The target is dTDP-4-dehydrorhamnose 3,5-epimerase from the TACK group.

Target sequence: MIFTETPLKDVFVIEIKKLTDERGFFARSWDKKIFEQNKLNSNLVQCNISFNAKKGTIRGMHFQKAPHEESKLVRCVKGSVYEVAVDLRVDSKTYLQWFGITLSSENLKMLYVPEGFALGFQTLEDNTELFYQMSHEYVPQSSNGIRWNDPKLNICWPLTPTIISEKDKQLQFVK

Starting nanobody, numbered sequentially along the chain: EVQLVESGGGLVQAGGSLRLSCVASGIAINDGVMAWYRQPPGNERDWVATIILERSSSADSVKGRFTVSRDNAKNTLYLQMNSLEPEDTATYYCWDEPALIWGQGTLVTVSS

Modelled complex:
Amino acid sequence: MIFTETPLKDVFVIEIKKLTDERGFFARSWDKKIFEQNKLNSNLVQCNISFNAKKGTIRGMHFQKAPHEESKLVRCVKGSVYEVAVDLRVDSKTYLQWFGITLSSENLKMLYVPEGFALGFQTLEDNTELFYQMSHEYVPQSSNGIRWNDPKLNICWPLTPTIISEKDKQLQFVK
Amino acid sequence: EVQLVESGGGLVQAGGSLRLSCVASGIAINDGVMAWYRQPPGNERDWVATIILERSSSADSVKGRFTVSRDNAKNTLYLQMNSLEPEDTATYYCWDEPALIWGQGTLVTVSS
Repeated sequence: MIFTETPLKDVFVIEIKKLTDERGFFARSWDKKIFEQNKLNSNLVQCNISFNAKKGTIRGMHFQKAPHEESKLVRCVKGSVYEVAVDLRVDSKTYLQWFGITLSSENLKMLYVPEGFALGFQTLEDNTELFYQMSHEYVPQSSNGIRWNDPKLNICWPLTPTIISEKDKQLQFVK
Repeated sequence: EVQLVESGGGLVQAGGSLRLSCVASGIAINDGVMAWYRQPPGNERDWVATIILERSSSADSVKGRFTVSRDNAKNTLYLQMNSLEPEDTATYYCWDEPALIWGQGTLVTVSS
């Protein structure tokens, strides 16, 4: 695995190594010891599937409030997304900056996002599926978010949005 | 080897204009995601502008004054900076998302 720190502090893009032969390839997508050696959160508590039928679908920007913050490891298992993280750590030198990356079944890239970030994505293809791992269970009372089109963030989305839930449309702007 | 090389920085008076260039070699930039960041003296790197296909967005501090663009035939990303202010003084860096690499930076100094 290759770990590259993004412009956001403590956020990493993870590239896997393929072992290729005539059948296809094998790759390790997560390893507890390797994450510990790189000082990433290796507590795997819940994993989720997000299936999205339509290209241009936006979900986010979501996080859980203290004391139920989580780190996430996100990959695209089918199709393609633009995955976006926003730094919400008030003492961070990258506070309120965002970073986006294309995750796809073809590039096999993963995004690691520590506690204190909001996360969201836009699908770049129909029938796109994400798989993500969380270091904390979902706690509905701690669930929160910021709006995908917050004018203070100015996230550059690659497509005109096609589907956004009413809940996500009505998330608050950053104060 | 894959490299991004910025150029076009220099000393300019407030209200002036500069155009920065970022030439890529060893990769094709095509329509991949690219961005400009800047590092003011004694501070961390800040996001300036991002281009994705034909769409772009910029930080509020430079909105309306800076324009990001690219020329795929020249394998070059541009930053047009107009109405420069002393607060725009920084080293400007090019970022290529697909390759996950930085350029070496070009210094812009805006005097009053």

All structures and effects on binding described here are computed predictions, not measurements.

The first candidate is S57N, in CDR2, and with it in place, predicted binding is stronger than for the starting design. Like the serine, the asparagine hydrogen-bonds to the backbone of target N154 and rests against target C156, but it also packs against N154. The longer polar side chain probably fills this spot better. S57N becomes the running best.

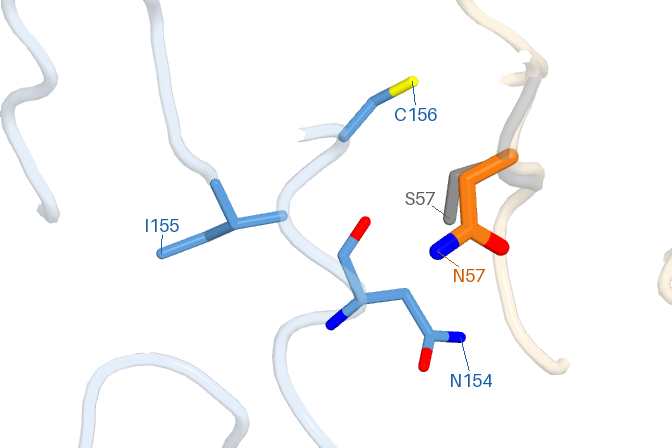
S57N beside target N154, I155 and C156, with the old side chain in gray, the new one in orange and target residues in blue. Only one of the repeated predictions is pictured each time, with dashes for its possible hydrogen bonds; the description keeps to bonds found in a majority of the models.

In this model, S56T appears to leave the binder worse at binding than the running best. Serine and threonine both merely graze target C156, so the contacts do not explain the loss.

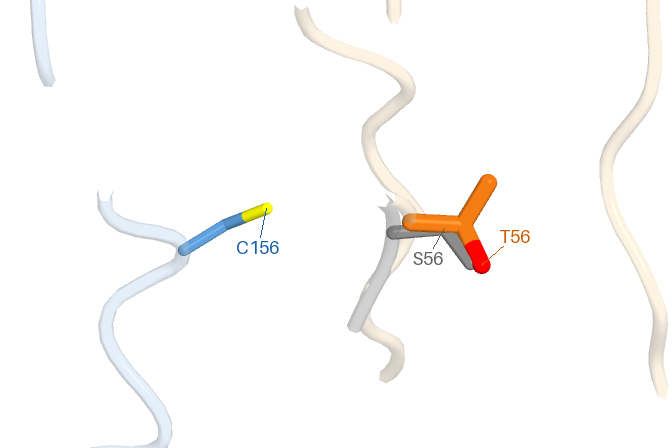
S56T beside target C156.

The predicted binding outcome for R55K/E97I, against the running best, is a large loss. Binder K55 keeps the arginine's contacts with target P158, L159 and T160 but loses its hydrogen bond to the W157 backbone. In CDR3, I97 gives up the glutamate's hydrogen bonds to target T102 and lies against target F99 as well as I101. Binder V33 now touches target Y82. The lost hydrogen bonds may outweigh the added packing, though either replacement could be responsible.

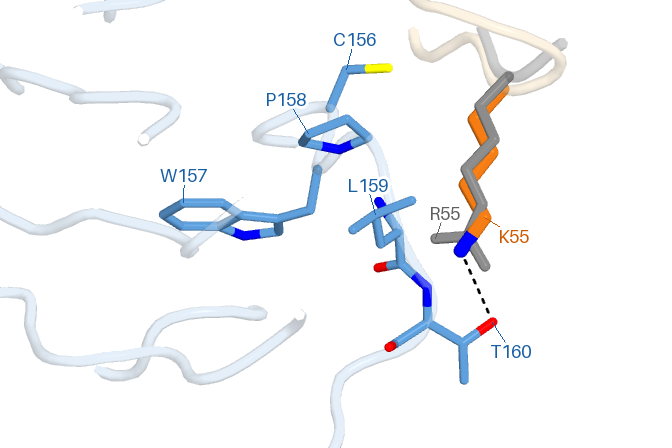
R55K beside the target stretch from C156 to T160.

The modelled grip of the L53Y/S56R variant on the target loosens sharply. Binder Y53 reaches target P158, where the leucine has no steady contact, while R56, like the serine, only brushes target C156. In the framework, K63 gains a hydrogen bond to target N154, and W47 loses its backbone hydrogen bond to target Q97. These shifts do not clearly explain so large a drop.

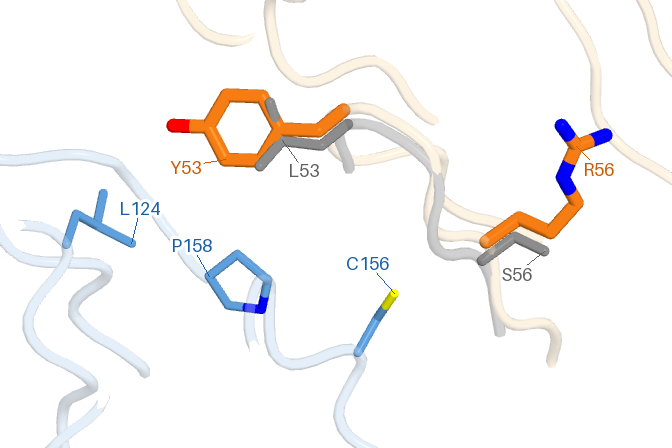
L53Y/S56R with target L124, C156 and P158.

According to the structural model, S58Y/E97S/P98D increases binding to the target. The small S97 trades the glutamate's contacts with target I101 and T102 for packing against target F99 and a hydrogen bond to the backbone of target G100. Binder Y58 and D98 keep their positions' backbone hydrogen bonds, to target N154 and K109 respectively. Elsewhere, binder V33 meets target Y82, L53 meets target P158 and K63 bonds to target N154, while I52 leaves target C156. The binder may be settling more snugly, but no single replacement can take the credit. All three join the running best.

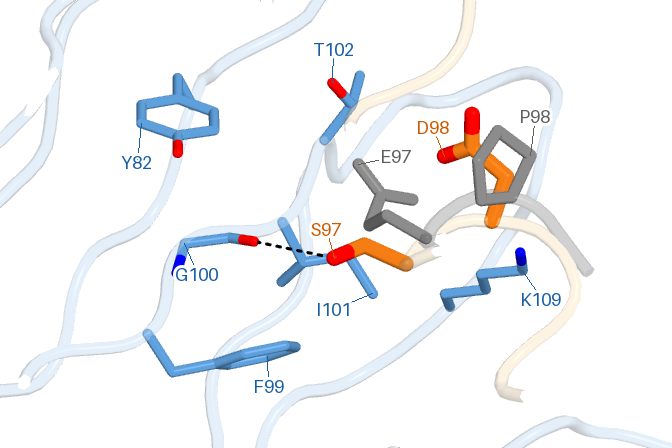
E97S/P98D with target Y82, F99, G100, I101, T102 and K109.

The predicted interaction between the target and the S56Y/N57F/W95V variant suffers badly, and the binder can no longer be placed reliably. A phenylalanine side chain cannot make N57's hydrogen bond to the target N154 backbone, and valine offers much less surface than binder W95 lays against target P7 and F99. Either could matter, as could the added bulk at binder position 56.

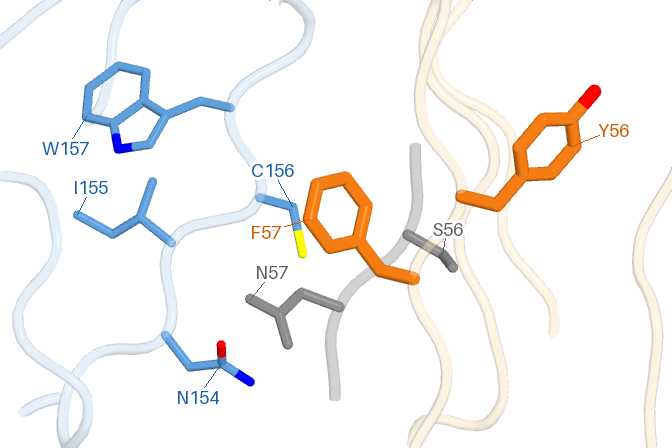
S56Y/N57F with target N154, I155, C156 and W157.

With S97P/L100I in place, binding is expected to be far weaker than for the running best. The complex is too uncertain to show new contacts. Proline may disrupt binder S97's hydrogen bond to target G100 and constrain CDR3, while isoleucine may fit target T4, V13 and E15 less well than leucine does.

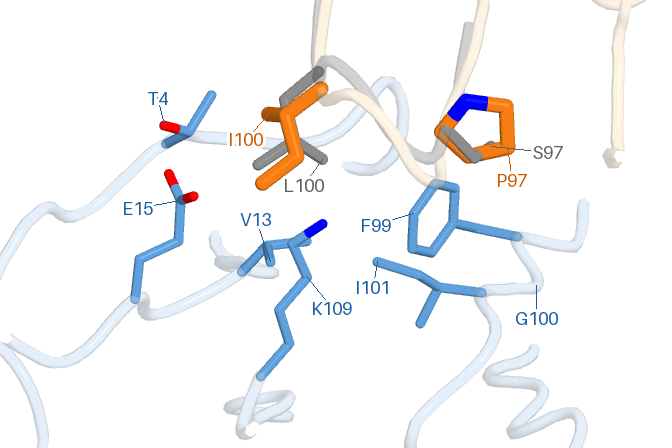
S97P/L100I with target T4, V13, E15, F99, G100 and I101.

In the model, I52L/D98N appears to make the binder worse at binding the target. Binder L52 keeps the isoleucine's packing against target Y82 and P158 and adds C156, and N98 retains the backbone hydrogen bond to target K109. However, binder L53 comes away from target P158, and S97 from target F99 and G100. The cost may be indirect, and it cannot be assigned to either replacement.

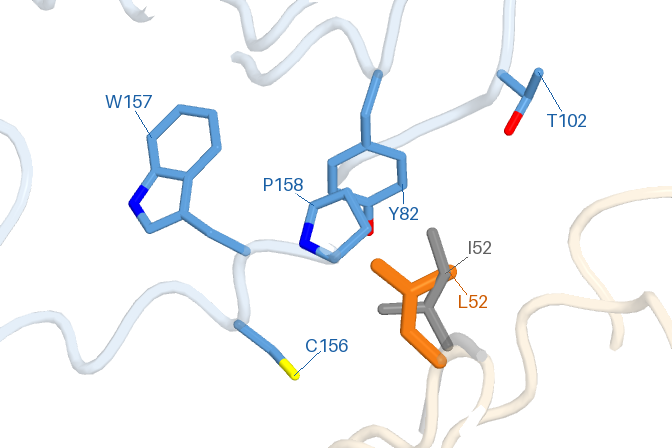
I52L with target Y82, C156, W157 and P158.

For R55F/N57D, the computed binding outcome is a heavy loss relative to the running best. No dependable arrangement of the complex emerges. Phenylalanine cannot reproduce R55's hydrogen bond to target T160, and aspartate lacks the amide donor that N57 probably offers the target N154 backbone, so both replacements are plausible causes.

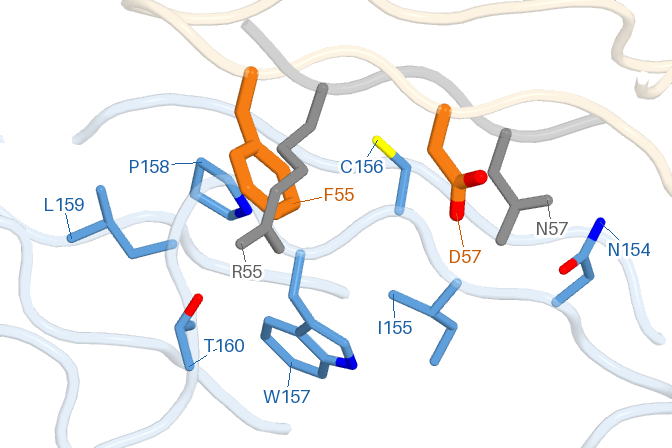
R55F/N57D along the target stretch from N154 to T160.

The predicted grip of the D98T variant neither tightens nor loosens appreciably. Threonine keeps the hydrogen bond to target K109, which uses the binder's backbone and so probably depends little on the side chain. Binder S97 loses its contacts with target F99 and G100 at no evident cost. The running best keeps D98.

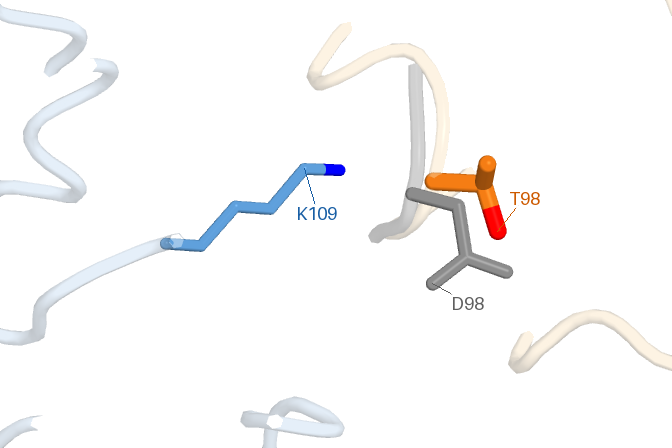
D98T beside target K109.

According to the model, S56P/Y58H/A59P greatly decreases binding. Binder P56 loses even the serine's light touch on target C156, H58 no longer makes the backbone hydrogen bond to target N154, and P59 only skims N154, as the alanine does. Binder T50 and N57 lose packing against target C156 and N154 respectively, and W47 loses its bond to target Q97, although I52 gains contact with target C156 and R55 with the target W157 backbone. The prolines may distort this part of CDR2, but their effect is not isolated.

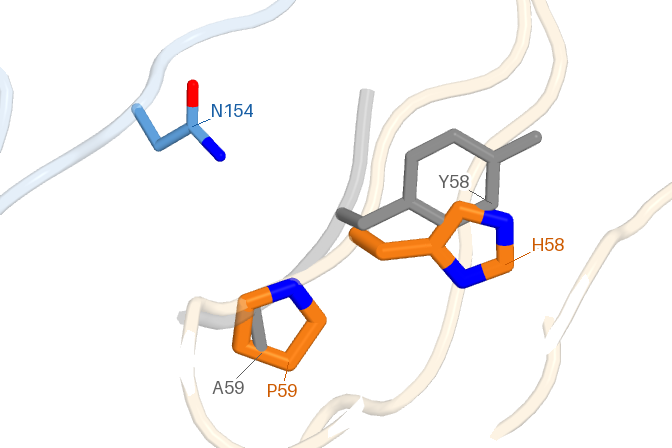
Y58H/A59P beside target N154.

The modelled interaction between the target and the L100Y variant suffers severely, leaving the binder's position uncertain. In the running best, the leucine sits against target T4, V13 and E15. A larger aromatic side chain with a polar tip presumably fits this patch of strands poorly.

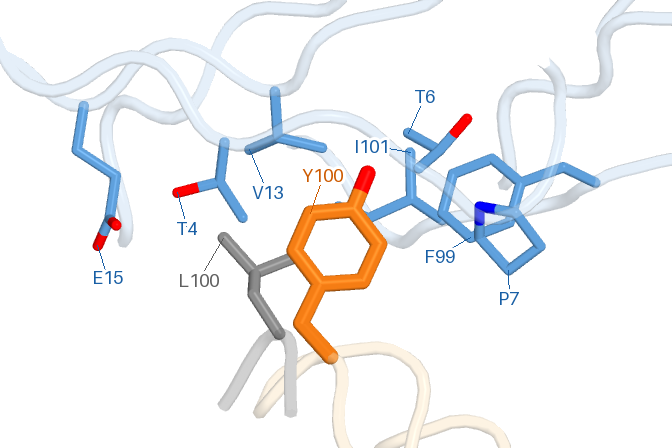
L100Y with target T4, P7, V13, E15, F99 and I101.

With R55Y in place, predicted binding is much weaker than for the running best. Tyrosine still lies along target P158 and L159 but makes no hydrogen bond to T160. Binder W47, T50 and L53 lose contacts with target Q97, C156 and P158 respectively, while I52 gains target C156. Arginine's long, flexible chain and charged tip seem to suit this loop better than a ring does.

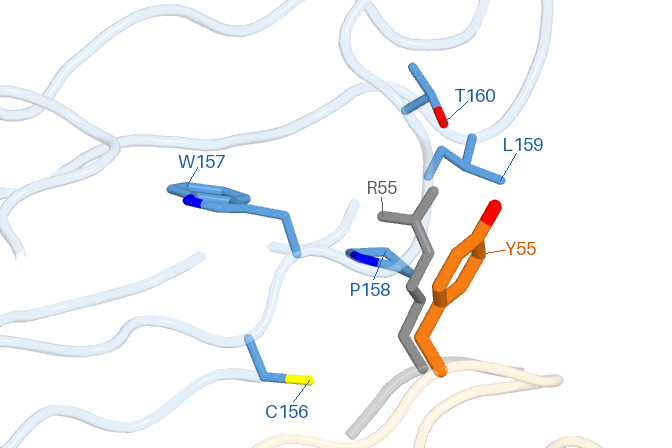
R55Y beside the target stretch from C156 to T160.

In this model, I52V/L53M appears to leave the binder better at binding the target. The smaller V52 keeps target Y82 and P158 and adds C156, while M53 extends the leucine's contact with target P158 to L159. Binder W47 loses its backbone hydrogen bond to target Q97, which suggests that bond is dispensable. A compact side chain next to a flexible one may follow this nonpolar surface more closely, though neither is tested alone. Both pass into the running best.

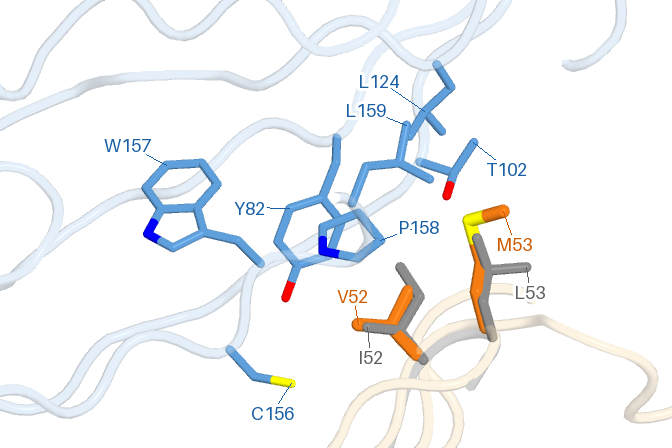
I52V/L53M with target Y82, C156, P158 and L159.

The predicted binding outcome for L100H, compared with the running best, is a large loss. Histidine touches target T4, V13 and E15 just as leucine does, so the contacts alone do not explain it. Together with the tyrosine and isoleucine candidates, the result suggests that leucine's shape and nonpolar character both matter.

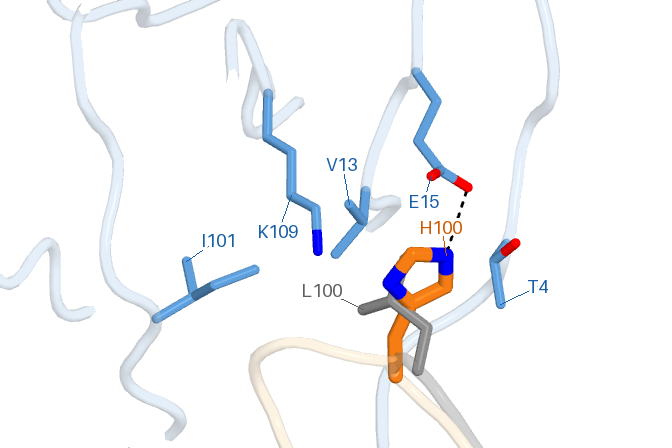
L100H with target T4, V13, E15, I101 and K109.

The computed grip of the R55P/A99Q variant loosens greatly, and no trustworthy placement of the binder remains. Proline lacks the reach with which R55 lies along target W157, P158 and L159 and bonds to T160. Binder A99 only grazes target K109, but the larger glutamine may contribute to the loss too.

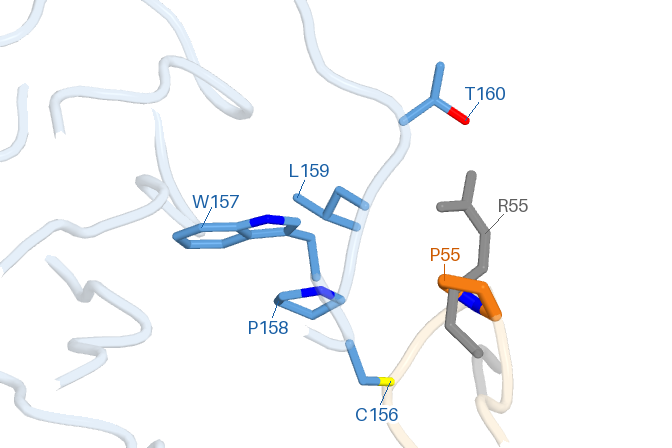
R55P beside the target stretch from C156 to T160.

The best design overall carries I52V/L53M/S57N/S58Y/E97S/P98D. It is predicted to bind far better than the starting nanobody, and its interface is modelled with confidence.

Final sequence: EVQLVESGGGLVQAGGSLRLSCVASGIAINDGVMAWYRQPPGNERDWVATIVMERSNYADSVKGRFTVSRDNAKNTLYLQMNSLEPEDTATYYCWDSDALIWGQGTLVTVSS

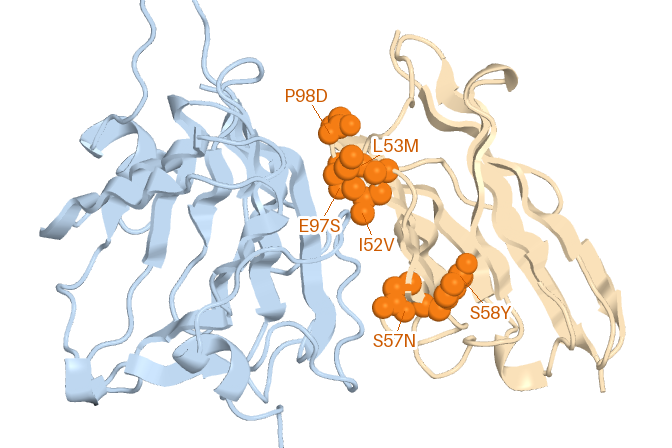
The whole final complex, with the target in pale blue, the binder in pale orange and side chains that differ from the start as orange spheres.

The predictions favor a binder whose CDR2 follows the target loop from N154 to T160. That means arginine at 55 to pack along the loop and bond to T160, asparagine at 57 to engage the N154 backbone, and the nonpolar pair V52 and M53 around target P158. Binder D60, K63 and the backbone of position 58 add hydrogen bonds to target N154, while binder W47 and T50 cover target W98.

In CDR3, they favor leucine at 100 against target T4, V13 and E15. The best design also keeps the broad ring of W95 on target P7 and F99, with framework Y37 and W102 also against P7. A small serine at binder position 97 is favored in combination with Y58 and D98, and position 98, which bonds through its backbone, accepts threonine about as well as aspartate.

The clearest things to avoid in the binder are tyrosine or histidine at 100, tyrosine at 55 and, less severely, threonine at 56. Every candidate that replaces R55, S56 or L100, or introduces a proline, is predicted to bind worse, although many of these carry other replacements that may share the blame.